# Antibody Fv Variants Against an HPr Family Protein

The target was an HPr family phosphocarrier protein from Frigoribacterium.

Target sequence: MKTLHYAGARLTVTDELAEVLLAASMEFADDDRTFRVPVACRLDGRAEIAQLLLGPGIPLLVVDASDADAAAGDPPGSESAVALVAELMESLAGDDDD

Starting Fv, numbered sequentially along each chain: VH: QVQLQESGPGLVKPSETLSLTCTVSGFSHRSIRIHWVRQAPGKGLEWLGVINRYGDTAYNTPFTSRLTISVDTSKNQFSLKLSSVTAADTAVYYCARQRFGFFDHWGQGTLVTVSS VL: EIVLTQSPDFQSVTPKEKVTITCRASQSVSSAVHWYQQKPDQSPKLLIKHTKILSSGIPSRFSGSGSGTDFTLTINSLEAEDAATYYCQQTYNFPWTFGQGTKLEIK

Structure prediction before any mutation:
Amino acid sequence: MKTLHYAGARLTVTDELAEVLLAASMEFADDDRTFRVPVACRLDGRAEIAQLLLGPGIPLLVVDASDADAAAGDPPGSESAVALVAELMESLAGDDDD
Amino acid sequence: QVQLQESGPGLVKPSETLSLTCTVSGFSHRSIRIHWVRQAPGKGLEWLGVINRYGDTAYNTPFTSRLTISVDTSKNQFSLKLSSVTAADTAVYYCARQRFGFFDHWGQGTLVTVSS
Amino acid sequence: EIVLTQSPDFQSVTPKEKVTITCRASQSVSSAVHWYQQKPDQSPKLLIKHTKILSSGIPSRFSGSGSGTDFTLTINSLEAEDAATYYCQQTYNFPWTFGQGTKLEIK
């Protein structure tokens, strides 16, 4: 589990989701584009689907979650969120092929 | 469709400089990070370094004194120069495009043999 | 430098068997591991990205798992065309590194 620091919020996410969000954020910034990305997380102990803007100049910090935050288990929708970010990345790679 | 093609001399004498070019087509100029990876005959893959569209580079530690990677964005050409070569530098050299933290496209590779 | 150690180095396998290849990192790489397939005289081809996300066009018999230091590529019901060398790669920190490779051959 990871803690995602974004806009003053602390979001608990899975390792897999944190990884794909970092990868996507870097590529969005390189493309000079901003995208809205839904993020399955825990915020203040509650399961949420947060909406994040990722792109150039938008800071994103990922650190290991505390044992207490990790103990709550995977936020609902984590696998679907990973798949959606992965599909977005595949779509952008296909655009380069044209 | 993205295509990468390596080119350069297949034979280089010891102590000389190995010089290769990667020509990239079918890509957006905004999203370009090109890596060089080599593979000695019968061996595994070895990462050499990376360059972005601005010419910023990072090199694998053993190569920092001998390796230069450069870009000409007007021609979509990426160059590798490895100085003071020895037989240990004999390998197939690949260029690869990075997207989203992985290599989504690889060139076909070019064999460079270092021999007298 | 983060060293990736694959196991086994070589395996001779029968079609339709399940094959498991492991990749162990010398320190945590979170989920920043990717898998490539390389057939003789060909460039590597991306199979799995970010530990378990299947690349477009890759058959569903391929899967990946793991996190931290221990990662696995699984081929369920091996096909003859899967004879190749498989590499894991980490992209957590520079220098980016590859495992030494796992060669699969068909019996």

All structures and changes in binding described here were predicted, not measured.

## The VL loops and the target helices

The first mutant carried VL I53→N in CDR-L2, and predicted affinity fell. Isoleucine had rested against target V82 and A86, whereas the mutant could not be placed with confidence. A polar amide was probably a poor partner for this nonpolar patch. The starting design remained the incumbent, the best so far.

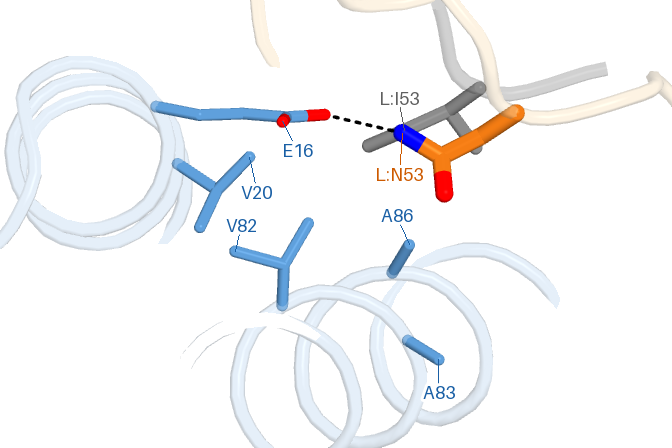
VL I53→N beside target V82 and A86, with the old side chain gray, the new one orange and target residues blue. Only one of the repeated predictions is pictured each time, with dashes for its possible hydrogen bonds; the text follows the consensus of the predictions, so the two can differ.

With VL S31→A in CDR-L1, predicted affinity rose. Serine had lain against target E16 and E19, while alanine met D15 and E16. A methyl group may have fitted there better than a hydroxymethyl. Although VH Q1 lost a backbone-to-backbone hydrogen bond with target D97, this mutant became the incumbent.

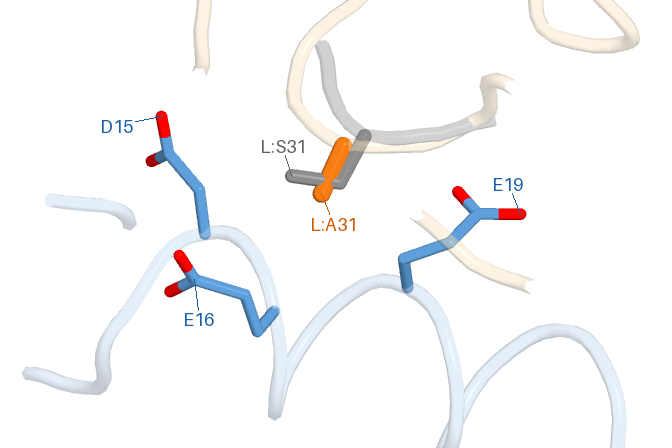
VL S31→A near target D15, E16 and E19.

## The acidic face opposite CDR-H1, CDR-H3 and CDR-L1

VH F27→Y + VH S31→F + VL A32→D was expected to reduce affinity greatly. In CDR-H1, F27 had grazed target D96 and D97, and S31 target D31; VL A32 had packed against target E19. The mutant had no reliable pose. Repulsion between the new aspartate and E19 was plausible, but the edits could not be separated.

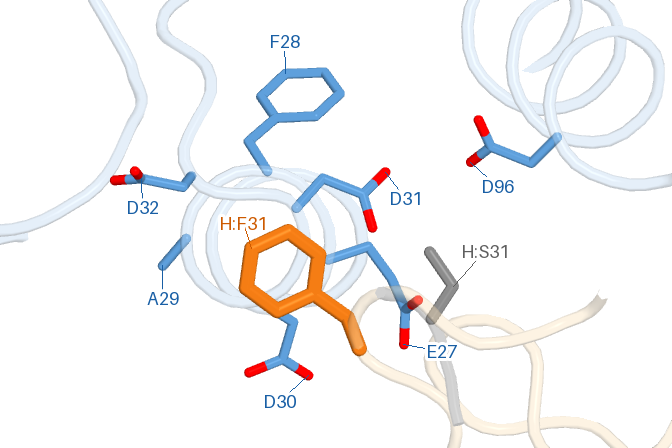
VH S31→F, laid onto the incumbent's pose, near target E27 through D32 and D96.

Predicted affinity fell steeply for VH R99→S + VL A31→L + VL S56→Y. In CDR-H3, R99 had formed salt bridges with target E27, D31 and D96. VL A31 had contacted target D15 and E16, and VL S56 had brushed target E90. No trustworthy complex emerged. Removing a positive charge from an acidic cluster was a likely cause, though either VL edit could have contributed.

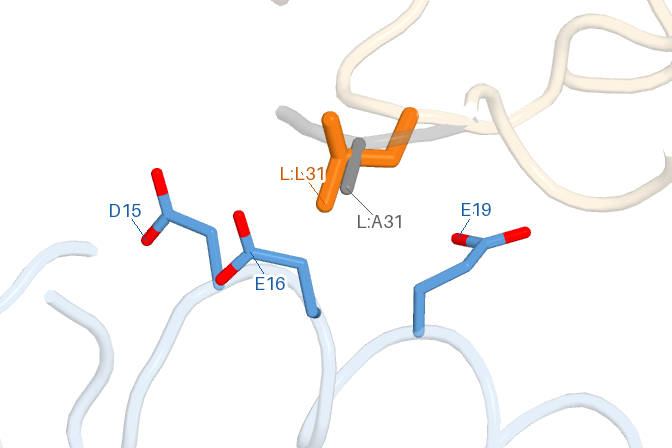
VL A31→L with target D15, E16 and E19.

VL A32→K alone brought a large fall in predicted affinity. Lysine might have paired with target E19, which alanine had touched, yet the mutant yielded no dependable arrangement. Room at this position may have mattered more than complementary charge.

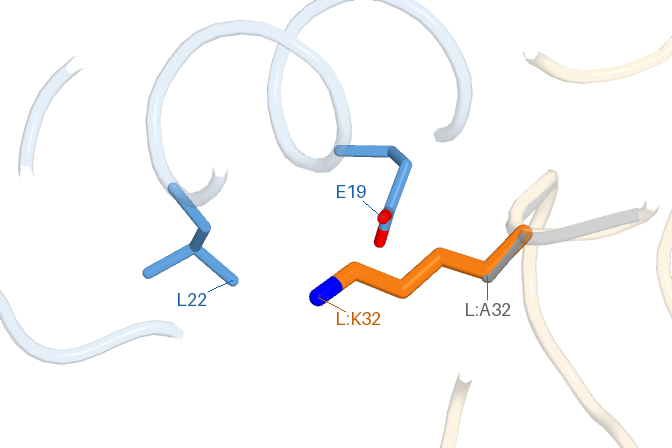
VL A32→K, overlaid on the incumbent's pose, beside target E19 and L22.

VH G101→E in CDR-H3 was expected to reduce affinity sharply. Glycine had only skimmed target A23, and the glutamate's placement was uncertain. A charged side chain may have crowded the helix or disturbed a loop shape that depended on glycine's flexibility.

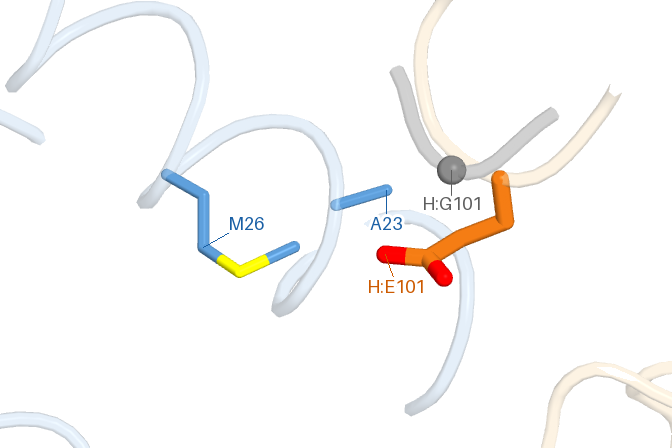
VH G101→E near target A23 and M26.

For VH Q98→I + VL A32→Y + VL S56→N, predicted affinity fell far below the incumbent's. VH Q98 had lightly touched target M26 and E27, VL A32 had sat against target E19, and VL S56 had grazed target E90. The new contacts could not be established. Tyrosine's bulk fitted the idea of limited room at VL 32, without isolating it as the cause.

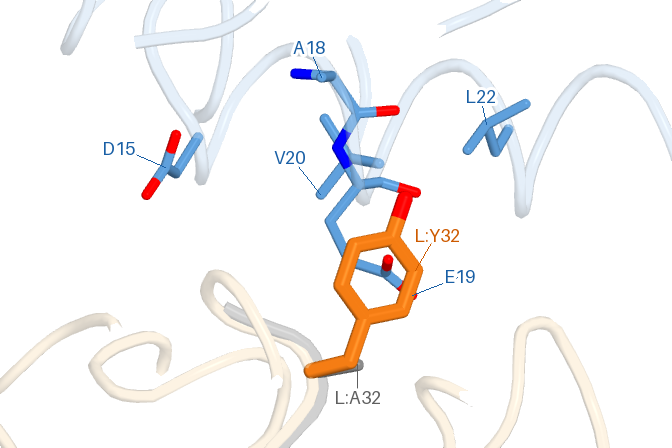
VL A32→Y, superposed on the incumbent's pose, near target A18, E19 and L22.

## CDR-L2, its neighbors and the target's tail

VL H50→Y was expected to enhance affinity and was carried forward. Histidine had covered target E19 and V20; tyrosine kept both and reached A23. VL S30 also gained packing and a hydrogen bond with target E19. The longer aromatic side chain apparently spanned more of the helix and may have helped seat CDR-L1.

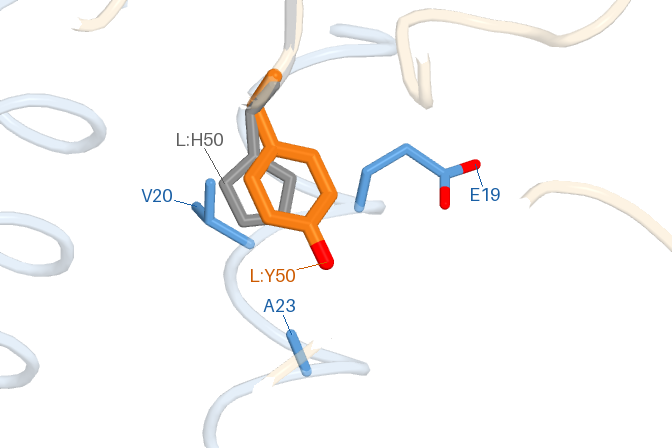
VL H50→Y with target E19, V20 and A23.

The combination VH G26→R + VH F27→R + VL S56→P raised predicted affinity, and all three edits joined the incumbent. Neither VH position had held a steady contact in the preceding design; now R26 brushed target D97, and R27 target D96 and D98. Proline packed against target E90, which serine had only grazed, and VH R33 regained a salt bridge to target E27 seen in the starting design. Attraction to the acidic tail or firmer CDR-L2 packing could have helped, but no single edit could be credited.

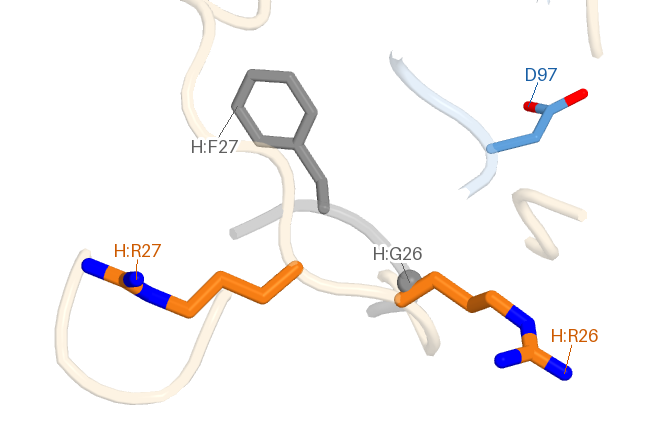
VH G26→R + VH F27→R near target D97.

After VL Y50→N, predicted affinity fell sharply. Asparagine made only glancing contact with target E19 and V20 and no longer reached A23. Farther away, VH F100 lost target A24 and L92, and VH V2 lost its backbone hydrogen bond to target D97. The ring may therefore have helped position the whole Fv.

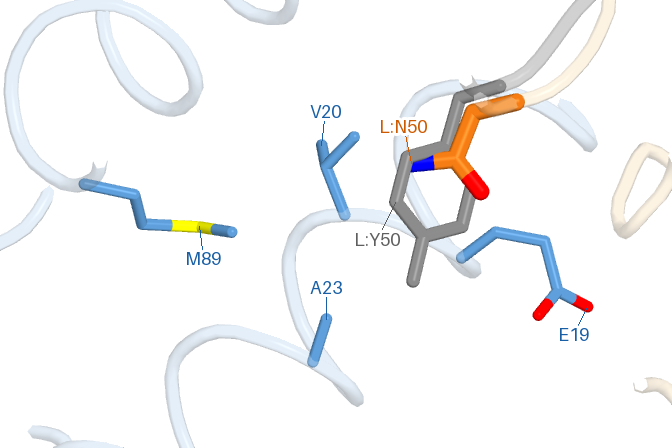
VL Y50→N with target E19, V20, A23 and M89.

VL A32→P was expected to reduce affinity. Proline packed against target E19, which alanine by then touched only lightly, so the contacts did not explain the result. Backbone strain in CDR-L1 was one possibility.

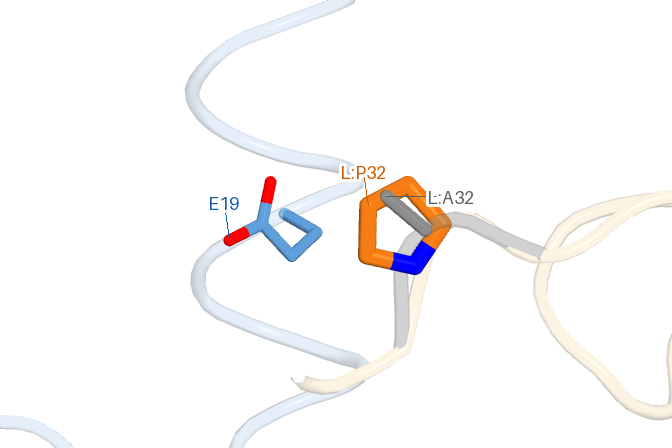
VL A32→P beside target E19.

Predicted affinity rose with VL T51→S in CDR-L2, which was kept. Neither threonine nor serine made lasting contact with the target. Across the interface, VH R30 gained a hydrogen bond to the backbone of target D31, and VH R97 gained packing against target D96. The effect was presumably indirect, perhaps a small shift in how the Fv sat.

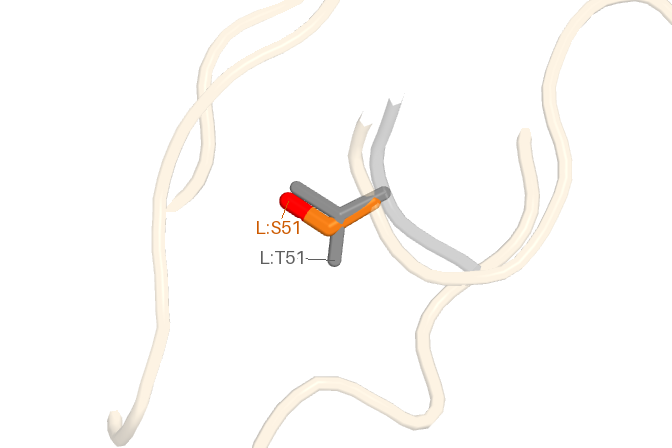
VL T51→S, with no target residue near enough to be drawn.

VL I53→F lowered predicted affinity. Phenylalanine retained target V82 but exchanged A86 for E16. Meanwhile, VH R33 lost its salt bridge with target E27, and VH R97 its packing against target D96. Taken with the asparagine mutant, this suggested that the site favored isoleucine's shape as well as its nonpolar character.

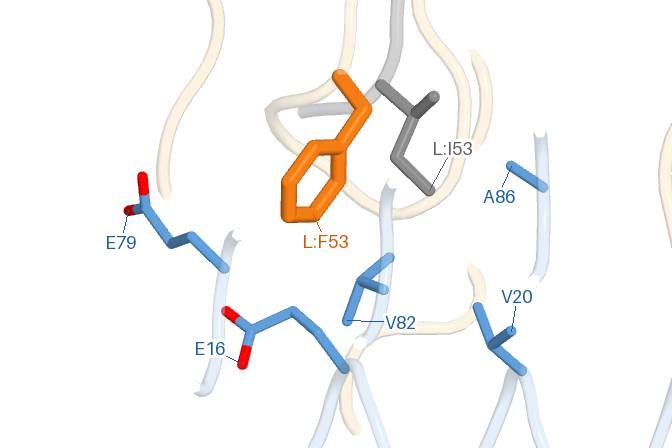
VL I53→F near target E16, V82 and A86.

With VL Y50→A, predicted affinity fell. Where tyrosine had covered target E19, V20 and A23, alanine merely skimmed E16, E19 and V20. Hydrogen bonds from VL S30 to target E19 and from VH R30 to target D31 disappeared, as did packing of VH F100 on target A23. This again pointed to a supporting role for the ring.

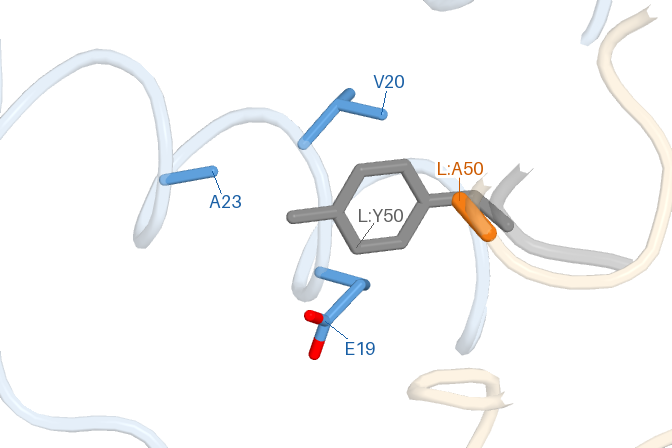
VL Y50→A with target E19, V20 and A23.

## CDR-H3 between the helices

VH F100→A + VL A31→Y + VL K49→Y was expected to reduce affinity greatly. F100 had nestled among target A23, A24, E27, M89 and L92, with a backbone hydrogen bond to E27; alanine kept only A23. VL Y31 added target E19 to its contacts with D15 and E16, while framework VL Y49 replaced a salt bridge to target E90 with a hydrogen bond.

Elsewhere, VH S31 gained a backbone hydrogen bond with target D30, and VH R99 reached target A93. However, VH R30 lost its hydrogen bond to target D31, and VH R33 its contacts with target M26 and E27. Emptying the phenylalanine's site was a plausible cause, although the other edits were not tested apart from it.

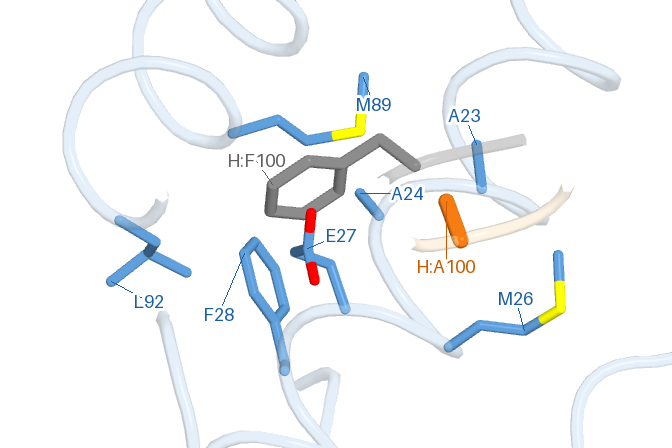
VH F100→A among target A23, A24, E27, M89 and L92.

## The interface as a whole

The best design combined VH G26→R + VH F27→R + VL S31→A + VL H50→Y + VL T51→S + VL S56→P. Its predicted affinity was far above that of the start, and its interface was modelled with confidence.

Final Fv: VH: QVQLQESGPGLVKPSETLSLTCTVSRRSHRSIRIHWVRQAPGKGLEWLGVINRYGDTAYNTPFTSRLTISVDTSKNQFSLKLSSVTAADTAVYYCARQRFGFFDHWGQGTLVTVSS VL: EIVLTQSPDFQSVTPKEKVTITCRASQSVSAAVHWYQQKPDQSPKLLIKYSKILSPGIPSRFSGSGSGTDFTLTINSLEAEDAATYYCQQTYNFPWTFGQGTKLEIK

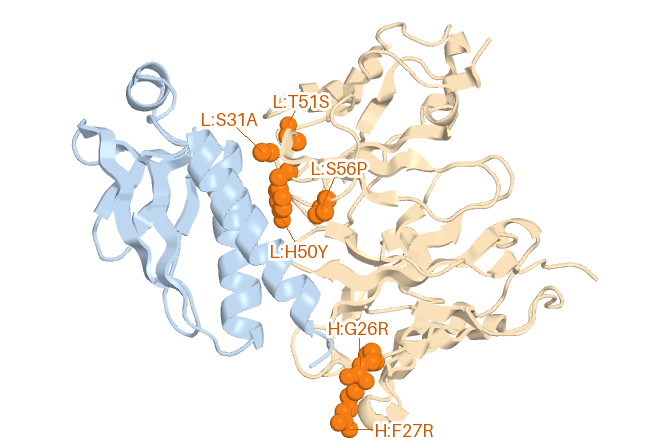
The final complex, with the target pale blue, the binder pale orange and side chains that differ from the start as orange spheres.

The predictions favored a binder that met this acidic target with positive charge: VH R33, R97 and R99 around target E27, D30, D31 and D96, with VL K49 at target E90 and VL K52 at target E16. They also favored well-fitted packing on the helices, with tyrosine at VL 50, isoleucine at VL 53, small alanines at VL 31 and 32, and glycine at VH 101. Phenylalanine at VH 100, arginines at VH 26, 27 and 99, and proline at VL 56 looked favorable too, but were tested only in combined edits. The changes to avoid were removing the ring at VL 50, placing an amide or a bulky ring at VL 53, enlarging VL 32 even with a complementary charge, and introducing glutamate at VH 101.